User: What surface does this nanobody cover on its target, a 3'-5' exonuclease domain-containing protein from Lolium?

Target: MEHLARNPAPLTQVYHLMAEGMSFKVMVALRARRVEKWIKCVKRDYLENAPIKCVGLDCEFTNPREGDQRAAILQLSAVSENLVFQICRADEVPQALKEFLQDGSIRFCGAAIGKDVEKLSPYDIHITSAYDLQ

Starting nanobody: QVQLVESGGGLVQAGGSLRLSCAASGSSDYIFAMGWYRQAPGKQREVVATSLSNGRTNYADSVKGRFTISRDNDKNTVDLQMNNLKPEDTADYYCRAFAIPPDGGPESYWGQGTQVTVSS

Co-folded model of the target and the binder:
């Protein structure tokens, strides 16, 4: 009996989606600790000194045929920094993320963001300042 | 696994236009980004344009204002409209998709490439 060895996919990866000059940097994260680090770096490097603090928010959802629908992936964007957090598979939802999203000084913007906010509530996530770009 | 099928390459006169298309198939993965890359003979592969699933786009400086990337998240397709083509745009163009399988870590996939030749 012969088995093909499977190379496990990395759990967290950082992608630079442009080569030269400023580009999208995308952190794909599964673990809460990576999300905490991303938040800390973004607050320090981009938000602390911004006259208007704006973060893009978007979600992908679980299959509704497999039970109550919730966010499967949470995406956050600040300037060139992007987080893709596999929230439904994460080891935990970090308190730092909940506090970040509740921070009323930060505007969270997205298309049809109301559904994203609704599908994040199963994780005890509440967004204070959500703005629909539609 | 994600399979990428590209189309739209060919020969065109300088100043002309082409539209490249790429369709992702055979996968239930969450595709969070797609993009176009190119490689001219004797040069390194470089990014041309990228599109995140949230609608954000970015372009190499050399193509800004001439190329437009567009994405259809429902069909998992990404197109590259190339206008005012120059001989310097001659290259093999590759589609790339960045995906998260439901039960694994993130991966990226490449298409086979499509040749674009811009004659002077």
């Amino acid at each position: 009996m012969e088995h093909l060895a499977r190379n496990p996919a990395p759990l967290t990866q950082v992608y630079h989606l442009m080569a030269e000059g400023m580009s999208f940097k995308v952190m794909v994260a599964l673990r809460a600790r990576r999300v905490e680090k991303w938040i800390k770096c973004v607050k320090r490097d981009y938000l602390e000194n911004a006259p208007i603090k704006c973060v893009g928010l978007d979600c992908e959802f679980t299959n509704p045929r497999e039970g109550d629908q919730r966010a499967a992936i949470l995406q956050l964007s600040a300037v060139s920094e992007n987080l893709v957090f596999q929230i439904c598979r994460a080891d935990e939802v970090p308190q730092a993320l909940k506090e970040f999203l509740q921070d009323g000084s930060i505007r969270f913007c997205g298309a049809a963001i109301g559904k994203d906010v609704e599908k994040l509530s199963p994780y005890d996530i509440h967004i204070t300042s959500a703005y629909d770009l539609q | 696994q994600v399979q990428l099928v590209e189309s739209g390459g060919g020969l065109v006169q300088a100043g002309g236009s082409l539209r490249l298309s790429c369709a992702a198939s055979g996968s239930s993965d969450y595709i969070f980004a797609m993009g176009w890359y190119r490689q001219a003979p004797g040069k390194q592969r470089e990014v041309v344009a990228t599109s995140l699933s949230n609608g954000r786009t970015n372009y190499a400086d050399s193509v800004k204002g001439r190329f437009t990337i567009s994405r259809d998240n429902d069909k998992n397709t990404v197109d590259l409209q190339m206008n005012n083509l120059k001989p310097e745009d001659t290259a093999d163009y590759y589609c790339r998709a960045f995906a998260i399988p439901p039960d694994g870590g993130p991966e990226s996939y490449w298409g086979q490439g499509t040749q674009v030749t811009v004659s002077s």

Reply: It mainly covers strands, where the target offers a hydrophobic patch (Y15, L17, V26, V28, V84 and loop residue F24) alongside polar D58, E60, Q75 and S77. Numbering is sequential along each chain, not by an antibody scheme. All structures and binding effects here are computed predictions, not laboratory measurements.

User: Could Y30→F + G105→D cost the binder some grip?

Reply: No, the predicted grip stays about the same. In CDR1, F30 keeps tyrosine's packing against target E60 and I73, trading A72 for Q75, so the hydroxyl seems dispensable here. In CDR3, position 105 only grazes the target either way. The starting design remains our baseline.

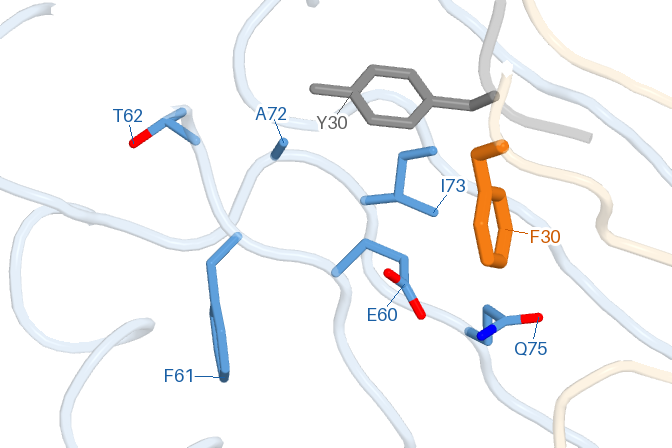
Y30→F near target E60, I73 and Q75, with the old side chain gray, the new orange and target residues blue. Here and below, any dashes link polar atoms that lie close in one sampled model; the text follows the consensus of the predictions, so the two can differ.

User: My colleague thinks Y30→R + T50→W binds more poorly than the baseline. Is that true?

Reply: Yes, predicted binding is weaker. R30 loses the packing against target E60 and forms no salt bridge to it. In CDR2, the bulkier W50 meets target M22 and F24 instead of L17, while binder V47 and N58 lose target M18. Either mutation could be responsible.

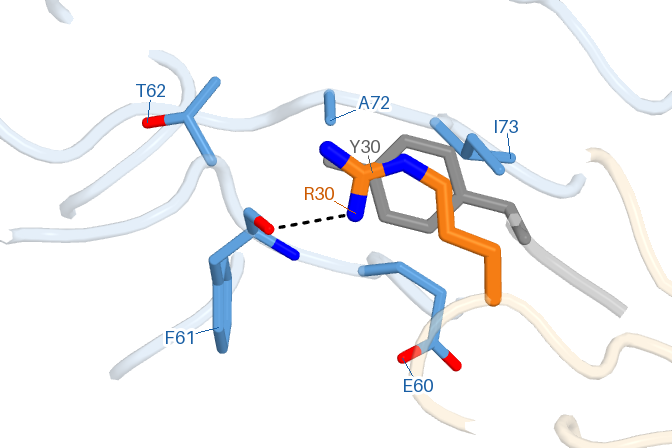
Y30→R near target E60, A72 and I73.

User: Is the effect of L52→R + G104→A on affinity positive, negative or null?

Reply: Strongly negative in the prediction, with no reliable pose. Binder L52 rests against target F24, where a charge is probably unwelcome. Binder G104 hydrogen-bonds through its backbone to target R89, a geometry alanine might disturb.

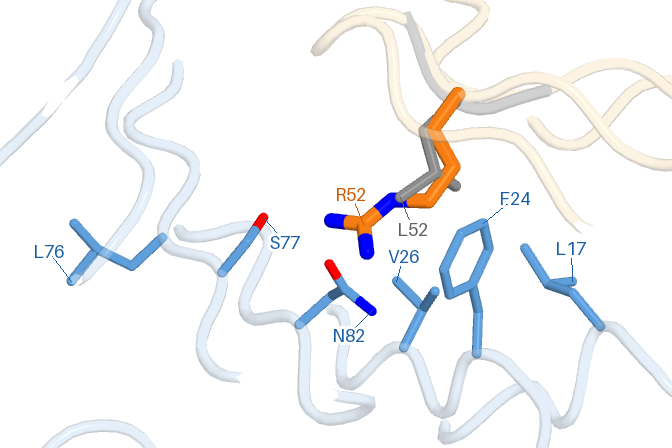
L52→R laid onto the baseline pose, near target F24, V26 and N82.

User: Would N54→T + I100→R hurt the grip?

Reply: Yes, modelled binding weakens greatly, and the binder cannot be placed with confidence. In the baseline, CDR2's N54 touches target D58 and hydrogen-bonds to S77, while CDR3's I100 lies against target V28 and Q86. Arginine may suit that partly hydrophobic spot poorly, but this design cannot separate the two mutations.

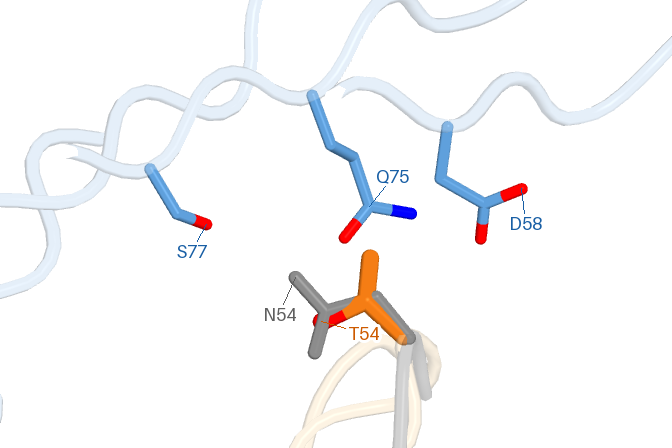
N54→T laid onto the baseline pose, near target D58, Q75 and S77.

User: Tell me what L52→F + N54→T does to affinity.

Reply: It raises predicted affinity, and this becomes the baseline. Where leucine meets only target F24, the larger F52 ring also reaches V26 and N82. T54 keeps the hydrogen bond to target S77 and fits against G56, L57, D58 and Q75. The pose shifts, and binder F32 loses target Y15 and V28, but fuller CDR2 packing apparently outweighs that. Since T54 is tolerated here, I100→R looks the likelier cause of the previous loss.

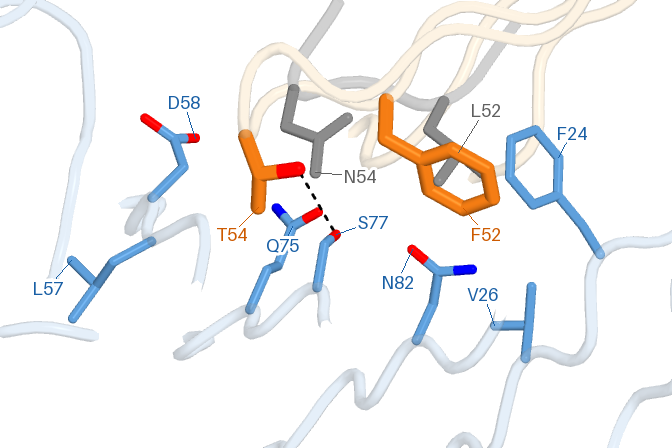
L52→F + N54→T near target F24, V26, D58, S77 and N82.

User: If the baseline acquires T54→R + R96→L, which way does binding move?

Reply: Sharply downward in the model, with no dependable pose. Arginine is probably too long for threonine's snug site against target G56, L57 and D58. CDR3's R96 only brushes target L4, though its replacement may matter too.

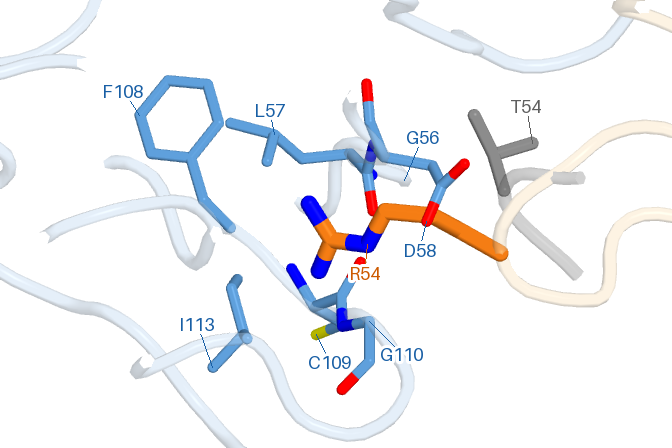
T54→R laid onto the baseline pose, near target G56, L57 and D58.

User: Could F32→W + F52→I loosen the binder's hold?

Reply: No, the predicted hold is similar, and the baseline stays. In CDR1, W32 extends from target V84 to L17, F24, V26, Q75 and N82, while I52 keeps only target F24. One side chain picks up the partners the other drops, so they may compensate.

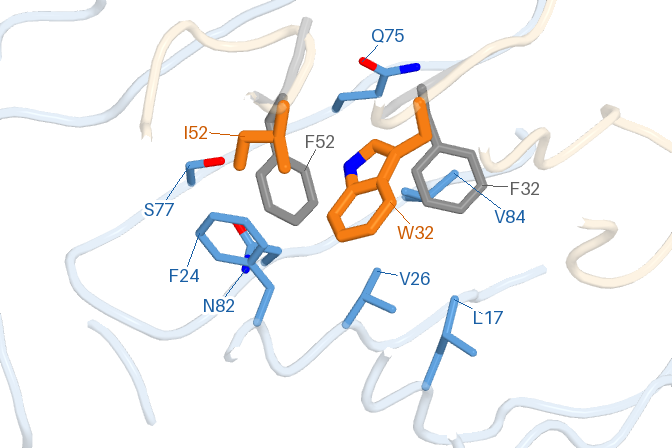
F32→W + F52→I near target F24, V26, N82 and V84.

User: Does R96→M + I100→N bind more poorly, as my colleague suspects?

Reply: Yes, it is predicted to bind far more poorly, and its placement is uncertain. Asparagine replaces the hydrophobic side chain resting on target Q86, which may cost packing. Methionine also removes the charge at binder position 96, so the cause is unresolved.

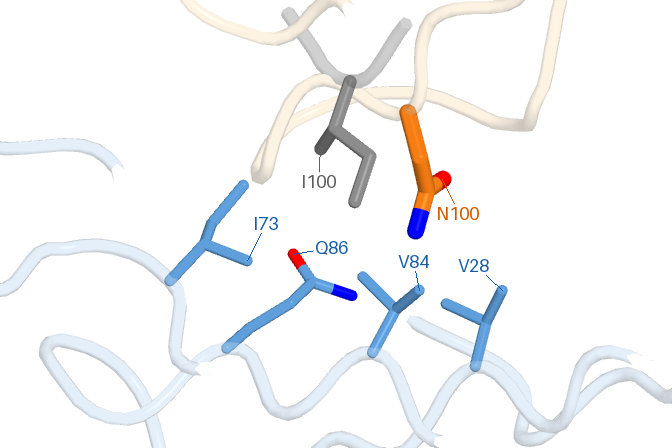
I100→N near target V28, V84 and Q86.

User: Is I31→L + S53→Y positive, negative or neutral for affinity?

Reply: The computed effect is very negative, leaving no trustworthy pose. CDR2's small S53 hydrogen-bonds to target D58 and Q75, and a tyrosine ring may not fit there. CDR1's I31 hardly reaches target E60, so its contacts explain little.

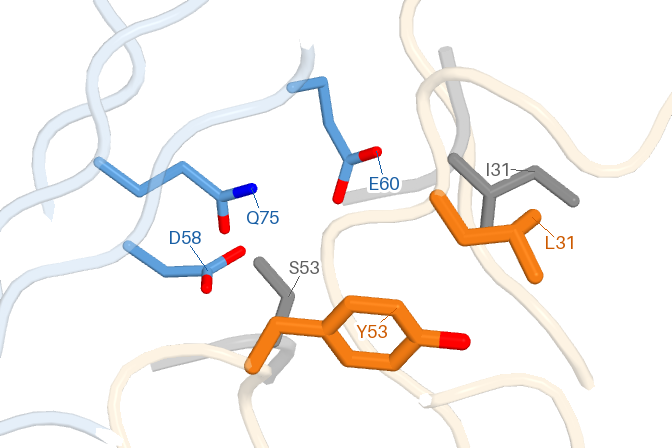
I31→L + S53→Y near target D58, E60 and Q75.

User: Would F52→Y + N58→H + R96→Y weaken the grip?

Reply: Yes, severely, according to the prediction, which settles on no pose. Tyrosine adds a hydroxyl where F52 fits against target F24, V26 and N82, and histidine puts a ring where N58 meets target M22 and F24. Either might crowd the interface. Binder R96 is also replaced again, so it may matter more than its slight contact suggests.

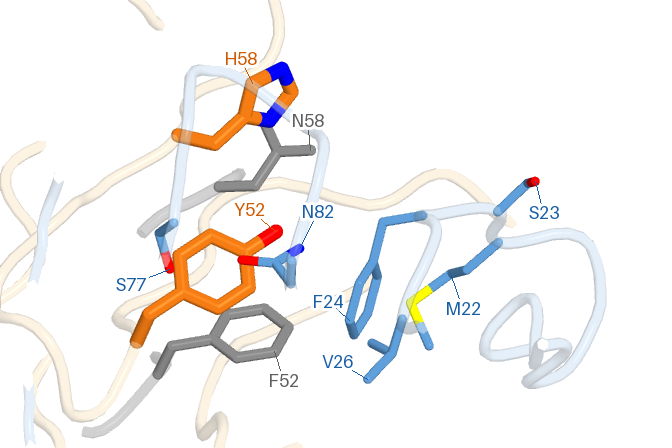
F52→Y + N58→H near target M22, F24, V26 and N82.

User: What does R56→M + I100→W do to affinity?

Reply: It lowers predicted affinity greatly, with no convincing pose. Methionine's side chain cannot replace the hydrogen bond from CDR2's R56 to the backbone of target S77, and tryptophan may be too bulky beside target Q86.

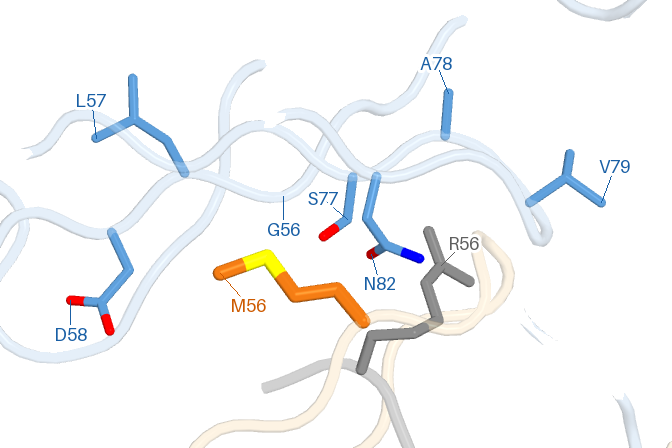
R56→M near target S77, V79 and N82.

User: Suppose the baseline takes R56→N + N58→L. Where does binding go?

Reply: Upward in the prediction, making this the baseline. N56 still lies against target S77, and its hydrogen bond goes to the backbone of target V79 instead. L58 keeps target F24 and exchanges M22 for S80. A short polar group for the backbone and a hydrophobic one for the aromatic ring are plausible matches, though neither is tested alone.

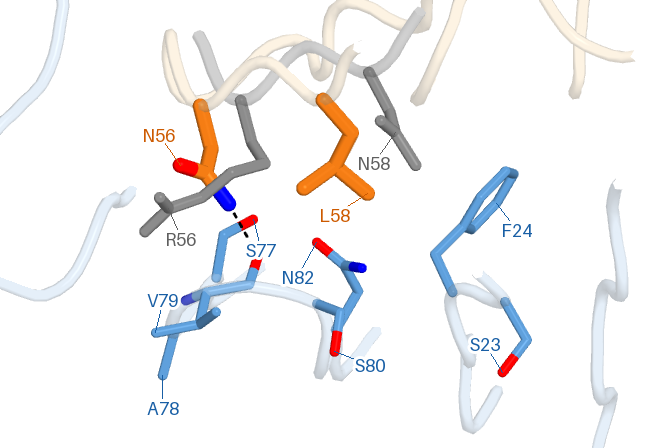
R56→N + N58→L near target F24, S77, V79 and S80.

User: Could F52→N + G104→L cost some grip?

Reply: Yes, the modelled grip loosens greatly. N52 still touches target F24 and gains hydrogen bonds to S77 and N82, but binder T50, N56 and L58 all lose packing. Position 104 stays marginal. The new hydrogen bonds seem a poor substitute for the ring.

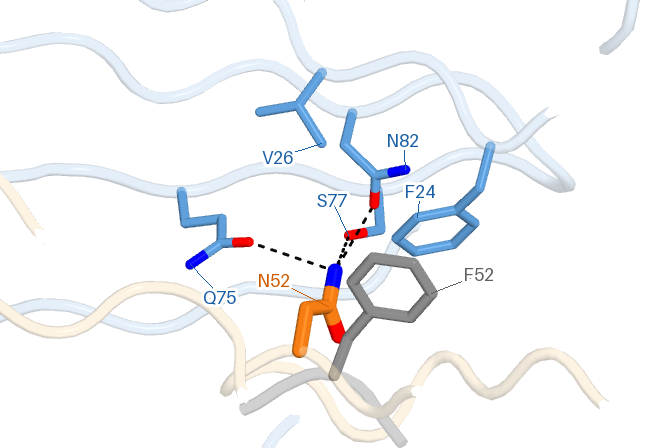
F52→N near target F24, S77 and N82.

User: My colleague expects D103→G + P106→N to bind more poorly. Does it?

Reply: Yes, predicted binding is far weaker. In CDR3, previously unengaged position 103 gains a backbone hydrogen bond to target R89. N106 hydrogen-bonds to target Y15 and touches Q13 but loses proline's contact with V28, while binder F98 leaves target F24. Lost hydrophobic packing or a floppier loop may outweigh the gains.

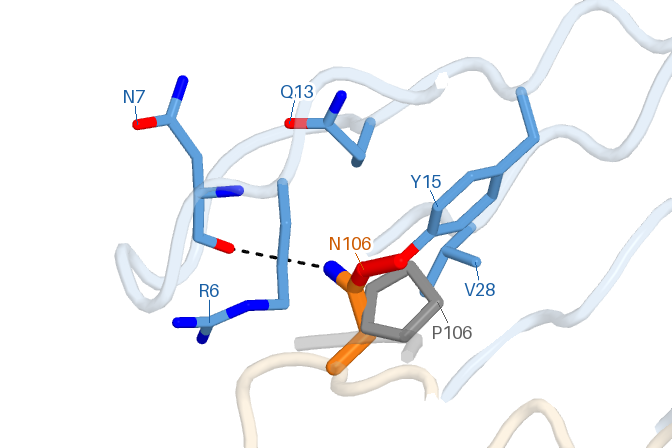
P106→N near target Q13, Y15 and V28.

User: Is the effect of S53→K + D103→G positive, negative or null?

Reply: Strongly negative, as modelled. K53 forms a salt bridge with target E60 but gives up serine's hydrogen bonds to D58 and Q75. Binder Y30 also loses target D58, E60 and I73, suggesting that lysine displaces it. G103 merely skims target R89.

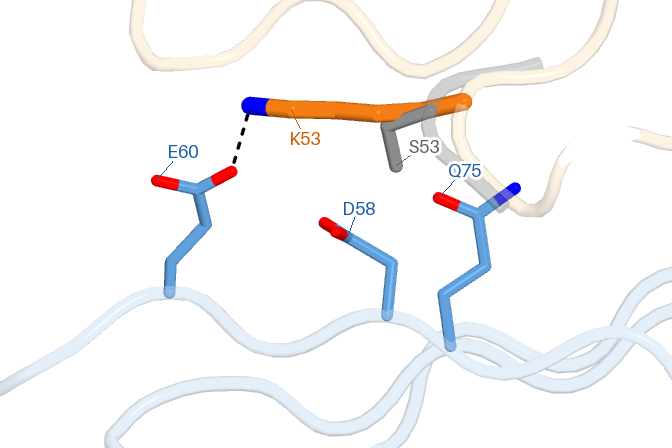
S53→K near target D58, E60 and Q75.

User: Would S53→P + I100→L + E107→K hurt the grip?

Reply: No, the predicted grip improves greatly, and this becomes the baseline. P53 sits against target D58 and Q75 without serine's hydrogen bonds, perhaps stiffening CDR2. L100 keeps target V28 and trades V84 for Q86. Where E107 has no steady partner, K107 lies along target M1 and H3, and binder F98 gains target L4. Engaging the target's N-terminus may help, but no single mutation can take the credit.

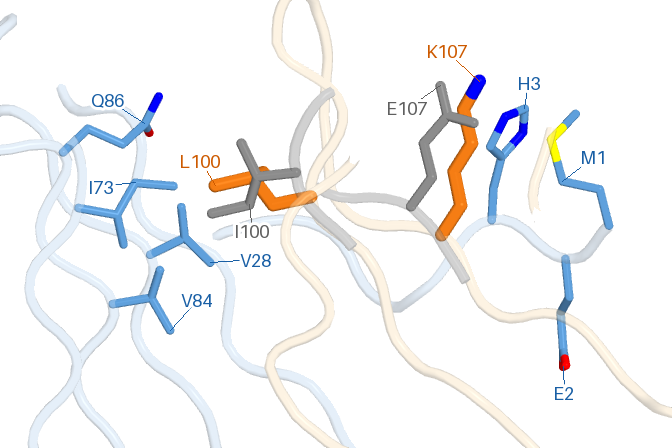
I100→L + E107→K near target M1, H3, V28 and Q86.

User: Tell me what F52→S + Y109→I does to affinity.

Reply: It lowers computed affinity sharply. Little S52 loses the ring's packing against target F24 and N82, and CDR3's I109 loses tyrosine's contact with target M1. The pose shifts, probably because two separate supports go at once.

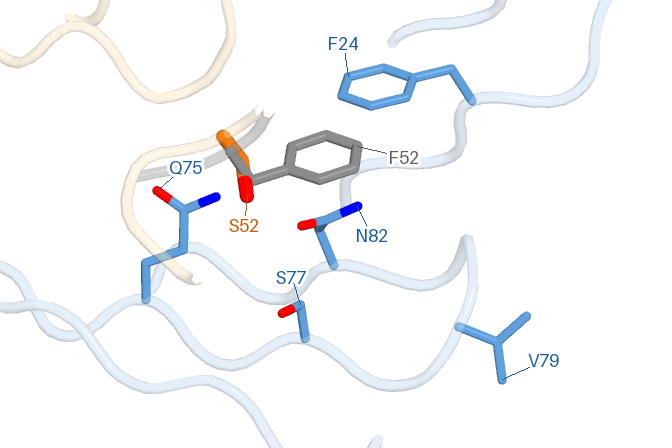
F52→S near target F24, Q75 and N82.

User: If the baseline acquires L58→M + L100→I + Y109→D, which way does binding move?

Reply: Downward, the model predicts. M58 keeps target S80 and adds F24, and I100 keeps leucine's partners, but D109 loses target M1. The pose shifts, and binder Y30 loses its hydrogen bonds to target D58 and Q75. Those losses may explain the decline, though the mutations are not separated.

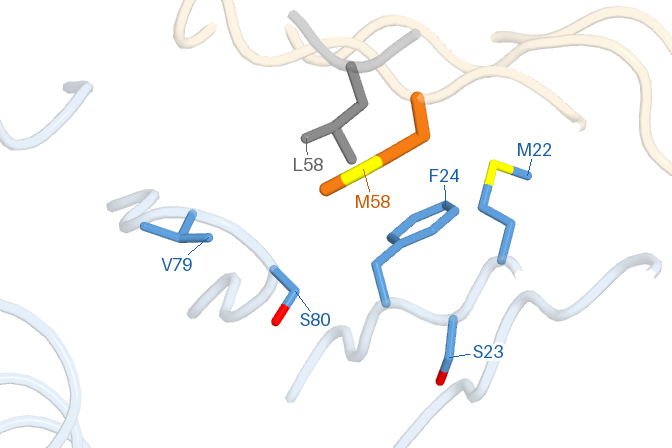
L58→M near target F24 and S80.

User: Which design is best overall?

Reply: The one carrying L52→F + S53→P + N54→T + R56→N + N58→L + I100→L + E107→K. It is predicted to bind far better than the start, with a confidently modelled interface.

Its sequence: QVQLVESGGGLVQAGGSLRLSCAASGSSDYIFAMGWYRQAPGKQREVVATSFPTGNTLYADSVKGRFTISRDNDKNTVDLQMNNLKPEDTADYYCRAFALPPDGGPKSYWGQGTQVTVSS

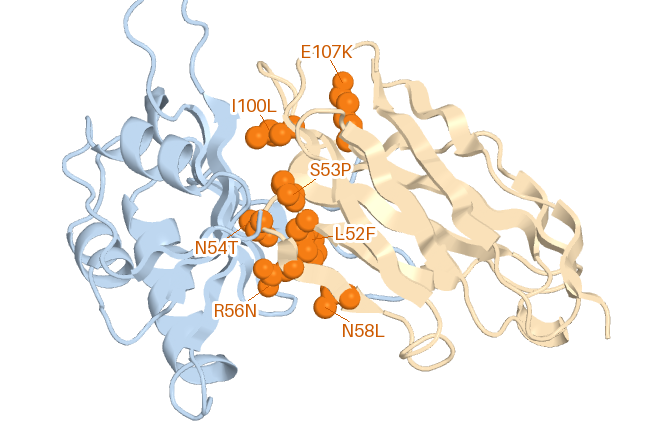
The final complex, with the target pale blue, the binder pale orange and the mutated side chains as orange spheres.

User: What does this target want from a binder?

Reply: The predictions favor a closely packed CDR2: phenylalanine at 52 against target F24 and N82, compact proline and threonine at 53 and 54 against target D58 and Q75, asparagine at 56 by target S77, and leucine at 58 by target S80.

In CDR1, they favor aromatic residues at 30 and 32, over target I73 and V84. In CDR3, they favor hydrophobic F98, L100 and P106 on the hydrophobic patch, with K107 and Y109 at the target's N-terminus and R96 forming a salt bridge to target E2.

They disfavor polar or charged residues at 52, long or bulky ones at 53 and 54, polar or oversized ones at 100, and replacing R96, P106 or Y109. Every design combines mutations, so these preferences are inferences, but added hydrogen bonds or salt bridges repeatedly fail to make up for lost packing.